A binder for this site on the carrier domain-containing protein from Planosporangium faces a mixed chemical problem. Leucine, alanine and glycine residues form a nonpolar surface with accessible backbone, while acidic and basic side chains lie beside it. Covering the nonpolar part displaces water, but any polar group buried along with it needs a new partner. All structures and binding effects described here are computed, and none has been measured in the laboratory.

The target sequence is: MSVRIAQEDLAVFLDAGAGLKIPVADLTPDAQFASLGVDSLAVLGLTAEIERRYHVKLTAEVTGSTSIAAFLRSVNEQLLAAA

The starting design is a minibinder of 94 residues: SSYEEMLERIREEIRETLRESGDGTMKSVLRHILRIVFSPEYDVSKEARLAVRRYLRRVREAAPGGGNDNVVFSEEEIAEIIEEAIEVLREAMQ

Predicted structure:
Amino acid sequence: MSVRIAQEDLAVFLDAGAGLKIPVADLTPDAQFASLGVDSLAVLGLTAEIERRYHVKLTAEVTGSTSIAAFLRSVNEQLLAAA
Amino acid sequence: SSYEEMLERIREEIRETLRESGDGTMKSVLRHILRIVFSPEYDVSKEARLAVRRYLRRVREAAPGGGNDNVVFSEEEIAEIIEEAIEVLREAMQ
């Protein structure tokens, strides 16, 4: 069974991995990490949390202009490939 | 104690990983430390993981170049960062 993450999961992982409490409603597909206050170190914590949760190693080229949709697509592709 | 034994294993894994990487850039150092501290192999609490992340943010903020990810740390600076990360873990897990 393949694993996919959605905006609700992302909110949990941002809290667990970076200590950021961003409402799910603000995690719109076009929202960008920089505009949400998620900087490069927060992304490192976020990806480390996803790796911990799903026992995978992720590659992510995330910038401040990376959108929520682009991030979720990239992570979900990697989670599917690891399954 | 098993707690201190775990911290010793984390310290050694960070040292070995950074040595094998050969990449002393801030991006690489912070990434490897976080990945290891977050590893499910180690029973590190959420509070301890986030405490390390807060410490690493302070490292980035104090670094030359305004936190540029490509800043290169010396071997001595890396050793200090590792030891402080372990101390942060020790304090947060108590």

The binder meets the target mainly through its second and third helices. Each step makes one mutation in the template, meaning the best design so far, and a mutation is carried forward only if it improves predicted binding.

The first mutation is Arg49Asp in helix 3, where the binder's arginine lies against target Arg52 despite their like charges. What follows for predicted binding is a large impairment. The variant cannot be placed reliably on the target, so its contacts are unknown. Reversing the charge might seem to relieve a repulsion, but the short aspartate may forfeit the packing of the longer chain or be repelled by target Glu49.

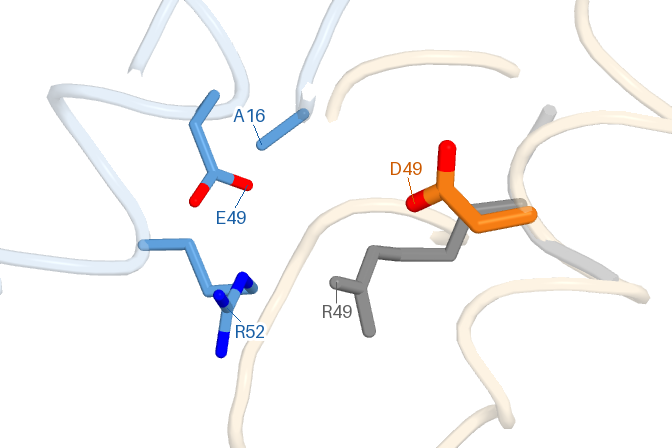
Arg49Asp is laid onto the earlier design's pose, with the old side chain in gray, the new one in orange, and target Ala16, Glu49 and Arg52 in blue. Only one of the repeated predictions is pictured each time, with dashes for its possible hydrogen bonds; the text counts only contacts that most of the models share.

Leu30Phe enlarges a helix 2 residue that only grazes target Leu41 and Leu44. The mutation is predicted to render the binder far more potent, and the variant becomes the template. The ring itself still makes only marginal contact, but binder Leu56 now rests on target Leu41, while binder Arg57 loses its salt bridge to target Asp39. The benefit is probably indirect, perhaps through a change in how the binder's helices sit together.

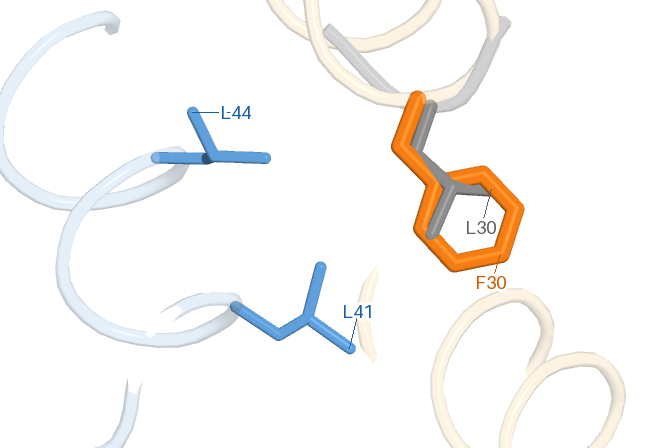
Leu30Phe is shown beside target Leu41 and Leu44.

Arg60Trp replaces a helix 3 arginine that pairs with target Asp39 and lies against Leu41. Predicted binding is greatly weakened relative to the template. The indole contacts target Leu41 and Leu44 but cannot form the salt bridge, and binder Arg35, Arg49 and Leu50 each lose a contact. Such scattered losses suggest that the bulky ring shifts the whole interface.

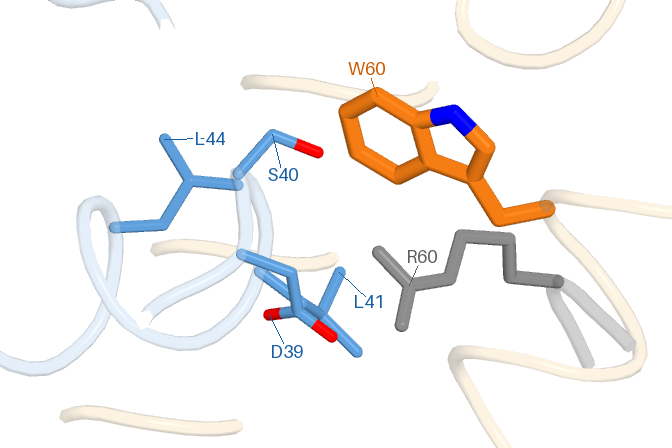
Arg60Trp is shown with target Asp39, Ser40, Leu41 and Leu44.

In helix 2, Lys27Arg alters a residue that forms a salt bridge with target Glu61. Computed binding is flat, so lysine stays. The arginine merely brushes target Leu44 and Ala60, which suggests that the lost ion pair contributes little.

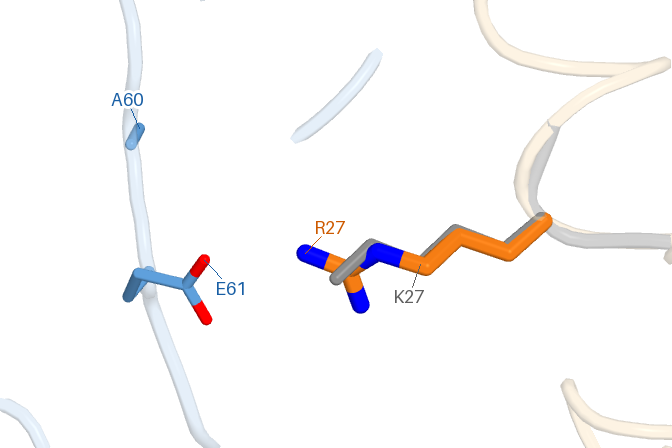
Lys27Arg is shown near target Ala60 and Glu61.

Arg60Phe returns to the arginine that contacts target Asp39 and Leu41. With this mutation, the binder is expected to underperform the template. Phenylalanine only skims target Ser40, and although binder Arg57 regains its bridge to Asp39, this apparently does not compensate. An aromatic ring seems poorly suited to this polar edge of the site.

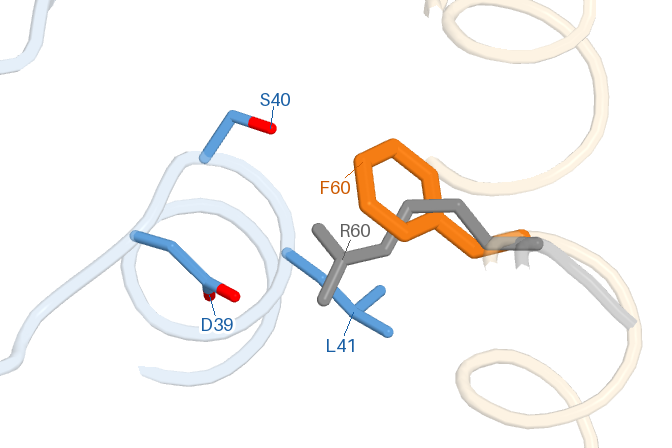
Arg60Phe is shown with target Asp39, Ser40 and Leu41.

The next step, Leu34Tyr, changes a helix 2 leucine that rests on target Leu44. Relative to the template, it seems to disfavor the modelled complex strongly. Tyrosine reaches target Leu41, Leu44, Gly45 and Ala48, and binder Arg53 gains contact with Ala42. However, Arg53 loses its hydrogen bond to the target backbone at Ala18, and binder Leu50 leaves Gly17. The larger side chain may act as a wedge, gaining contacts while displacing helix 3.

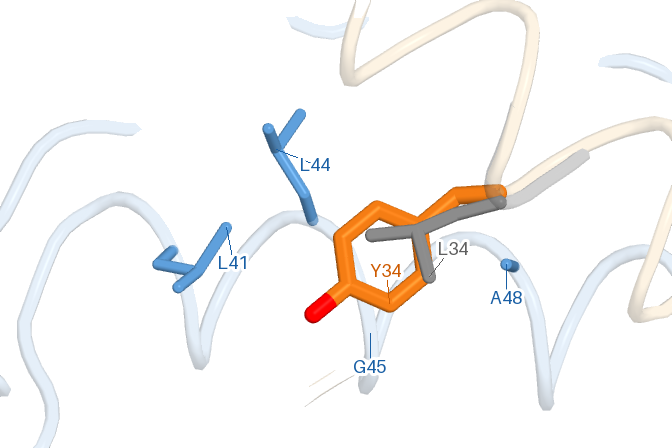
Leu34Tyr is shown against target Leu41, Leu44, Gly45 and Ala48.

Arg35His changes a helix 2 residue that forms a salt bridge with target Glu51, lies along Lys57 and hydrogen-bonds to the backbone of Leu58. The predicted consequence is impaired binding. Histidine still touches Lys57 and hydrogen-bonds to Glu51, and binder Arg57 regains target Asp39, but the Glu51 ion pair and the backbone bond are gone. Arginine's length and charge probably allow it to serve both partners at once.

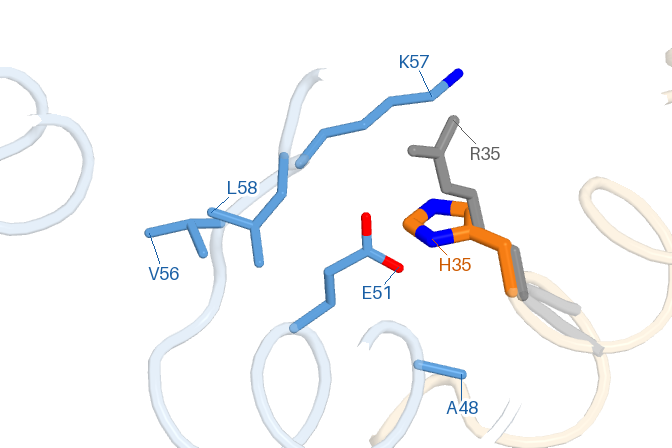
Arg35His is shown with target Glu51, Lys57 and Leu58.

Arg53His makes the same exchange in helix 3, where arginine touches target Ala18 and hydrogen-bonds to its backbone. The prediction is a more potent binder, which becomes the template and retains Phe30. Histidine contacts target Ala18 and Leu41 and bonds to the backbone of Leu41. Elsewhere, binder Phe38 gains target Arg52 and binder Arg57 recovers Asp39, while Arg60 leaves Leu41. The compact polar ring may fit more closely between these two stretches of the target.

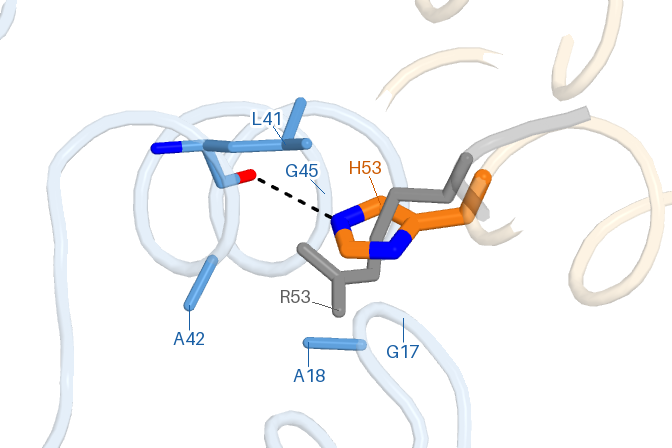
Arg53His is shown among target Gly17, Ala18, Leu41, Ala42 and Gly45.

Leu50Tyr replaces the helix 3 leucine that covers target Gly17, Ala18 and Gly19. Binding is computed to be weakened relative to the template. Tyrosine keeps Ala18 and Gly19 but loses Gly17, and its long, rigid ring may be hard to accommodate so close to the target backbone.

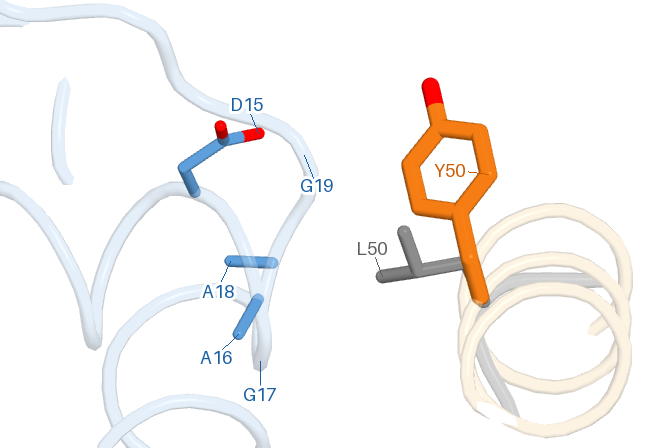
Leu50Tyr is shown beside the target segment from Asp15 to Gly19.

Leu50Gln puts a flexible amide in place of the same leucine over target Gly17 to Gly19. Predicted binding stays level, and leucine is retained. Glutamine gives up the packing but hydrogen-bonds to the backbone of target Asp15, which plausibly offsets the loss.

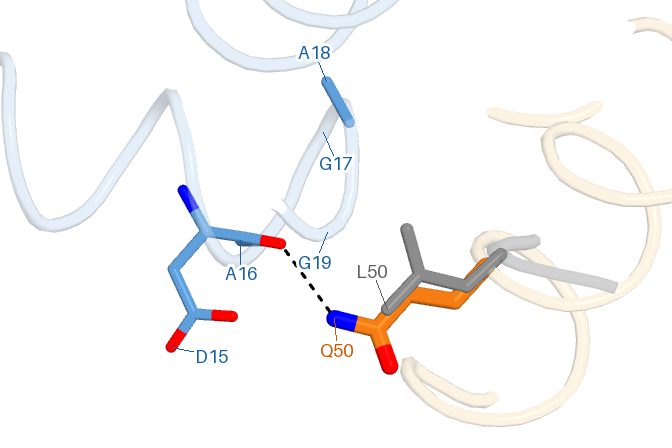
Leu50Gln is shown with target Asp15, Ala16, Gly17, Ala18 and Gly19.

Asp69Met alters a binder loop residue that hydrogen-bonds to target Ser40. With methionine included, the binder is expected to track the template closely. The new side chain lies against Ser40, apparently exchanging a polar contact for a nonpolar one of similar worth.

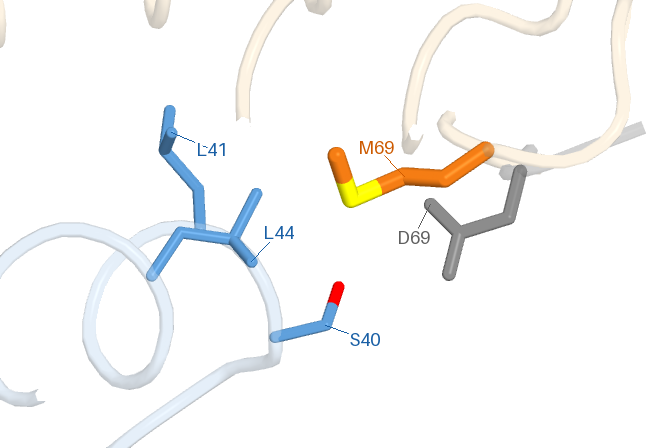
Asp69Met is shown near target Ser40, Leu41 and Leu44.

His53Tyr revisits the histidine that touches target Ala18 and Leu41 and bonds to the latter's backbone. In the model, it seems to leave complex formation unaffected, so histidine stays. Tyrosine extends the packing to target Ala42 and Gly45 and moves the backbone bond to Ala42, while binder Arg60 replaces Leu56 against Leu41. Either polar ring appears able to combine packing with a backbone hydrogen bond.

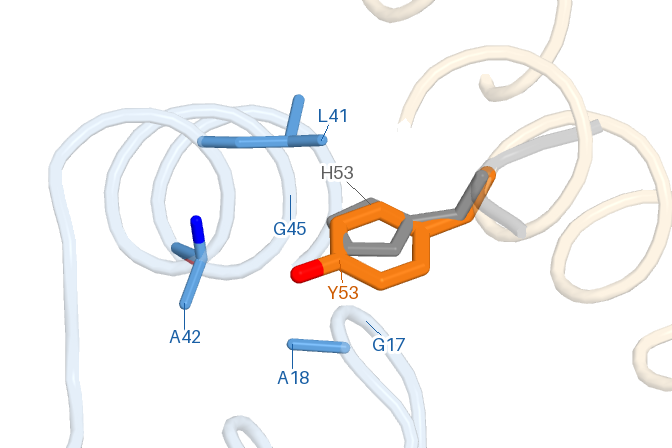
His53Tyr is shown among target Ala18, Leu41, Ala42 and Gly45.

The binder is next changed by Arg57Gln, at a helix 3 residue that pairs with target Asp39 and leans on Leu41. No net effect on binding is predicted. Glutamine keeps only the Leu41 contact, and binder Arg60 trades its hydrogen bond to target Ser40 for packing against Leu41. The lost salt bridge may be dispensable because Arg60 still pairs with Asp39.

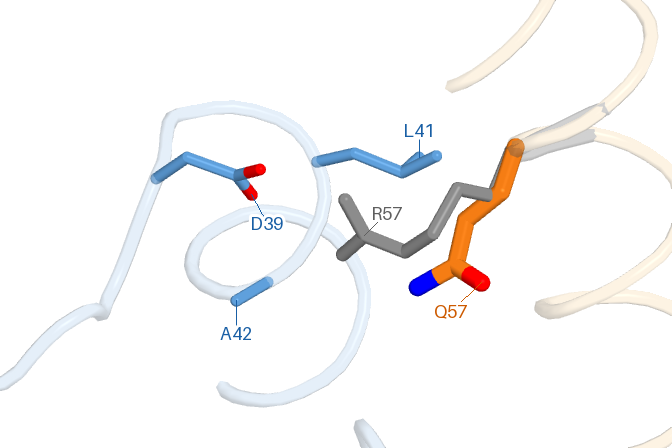
Arg57Gln is shown with target Asp39, Leu41 and Ala42.

Lys46Asn shortens a helix 3 side chain that bridges to target Asp15 and touches Ala16. The variant is predicted to be about as potent as the template. Asparagine hydrogen-bonds to the backbone of Ala16, and binder Phe38 loses contact with target Arg52. The new bond may roughly balance these losses.

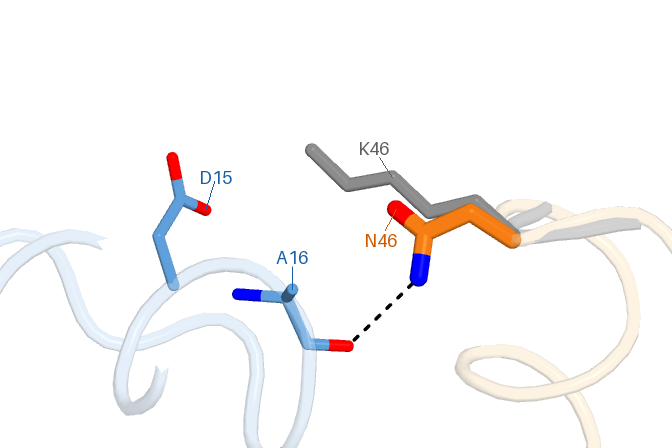
Lys46Asn is shown beside target Asp15 and Ala16.

Gly22Lys adds a charged side chain at a binder loop position with no lasting target contact. Computed binding is essentially unchanged. Lysine finds no steady partner either, as is reasonable for a position away from the interface.

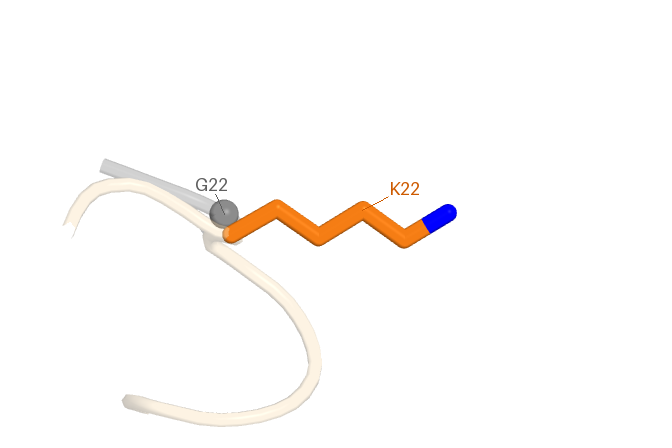
Gly22Lys is shown with no target residue close enough to be drawn.

Arg57Lys keeps the positive charge of the residue that contacts target Asp39 and Leu41. Modelled binding is flat against the template. Lysine retains Leu41 but forms no salt bridge, and binder Arg60 again exchanges target Ser40 for Leu41. As with glutamine, the result suggests that this position does not need its ion pair.

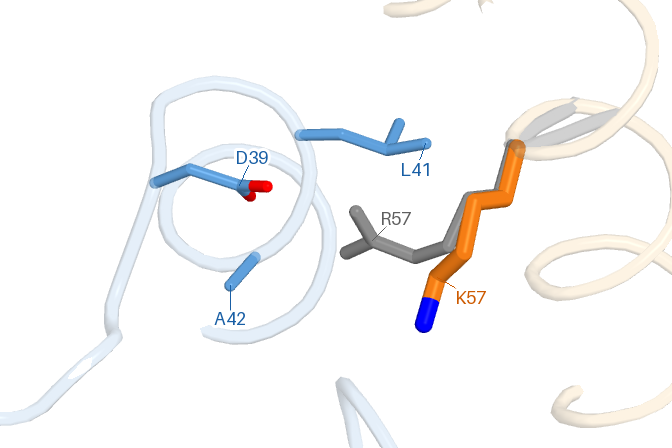
Arg57Lys is shown with target Asp39, Leu41 and Ala42.

Arg60Thr replaces an arginine that, in the present template, pairs with target Asp39 and hydrogen-bonds to Ser40. A binder carrying it is expected to perform much like the template. Threonine loses both interactions and only grazes Leu41. The earlier penalties at this position may therefore reflect aromatic bulk more than lost charge, although those variants were made before His53 was present.

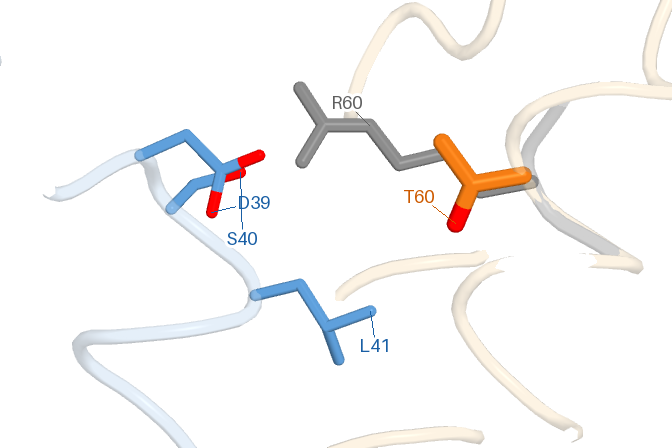
Arg60Thr is shown near target Asp39, Ser40 and Leu41.

Phe38Tyr adds a hydroxyl to the helix 2 ring that sits against target Gly17, Ala48, Glu49 and Arg52. It seems to leave predicted complex formation unaffected. Tyrosine gains a hydrogen bond to the Gly17 backbone and contact with Gly45, but leaves Arg52. The new bond may do little more than repay the cost of removing water from the hydroxyl.

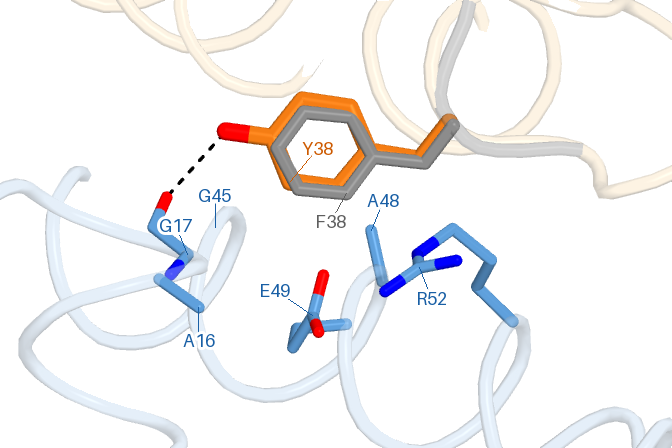
Phe38Tyr is shown among target Gly17, Gly45, Ala48, Glu49 and Arg52.

Lys27Pro changes the helix 2 lysine, which in this template only brushes target Leu44. The calculation finds no net effect on binding. Proline makes the same faint contact, while binder Arg35 approaches the like charge of target Lys57 and binder Asp69 loses its bond to Ser40. Proline often disturbs helices, and the contacts do not explain why it is tolerated here.

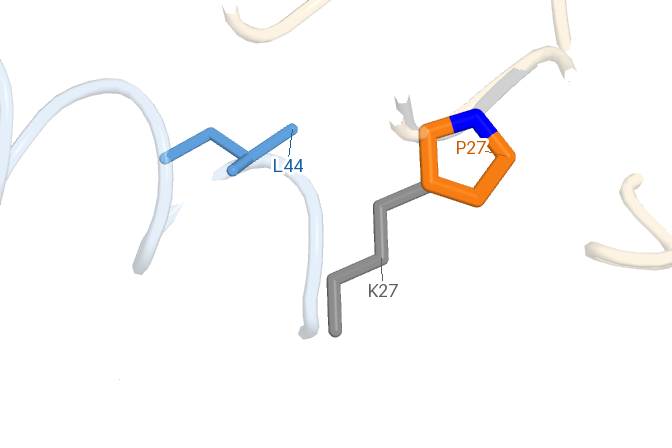
Lys27Pro is shown beside target Leu44.

The best design overall carries Leu30Phe and Arg53His. It is predicted to bind far better than the starting design, and its interface is modelled with confidence.

Its sequence is: SSYEEMLERIREEIRETLRESGDGTMKSVFRHILRIVFSPEYDVSKEARLAVHRYLRRVREAAPGGGNDNVVFSEEEIAEIIEEAIEVLREAMQ

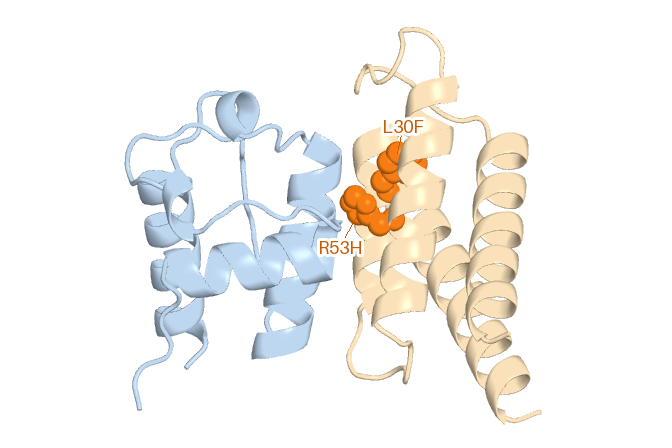
The whole final complex is shown with the target in pale blue, the binder in pale orange, and the side chains that differ from the start as orange spheres.

The predictions favor a binder that covers the target's nonpolar surface without crowding it. In helix 2, binder Arg31 and Leu34 rest on target Leu44, and phenylalanine or tyrosine at position 38 covers Gly17, Ala48 and Glu49. Phenylalanine is preferred to leucine at position 30, apparently for an indirect effect on fit. In helix 3, position 53 favors a polar ring, histidine or tyrosine, that spans target Ala18 and Leu41 and bonds to the backbone, while binder Leu56 and Arg57 also cover Leu41. Position 50 accepts either leucine for packing or glutamine for a backbone hydrogen bond.

Among the binder's charged residues, the predictions favor keeping Arg35, which reaches both target Glu51 and the Leu58 backbone, and Arg49, despite its proximity to target Arg52. The salt bridges from binder positions 46, 57 and 60 can each be surrendered singly at little computed cost, although their joint loss is untested. The substitutions to avoid are aspartate at 49, histidine at 35, tyrosine at 34 or 50, and tryptophan or phenylalanine at 60. On this surface, added contacts seem to help predicted binding only when the rest of the interface can accommodate them.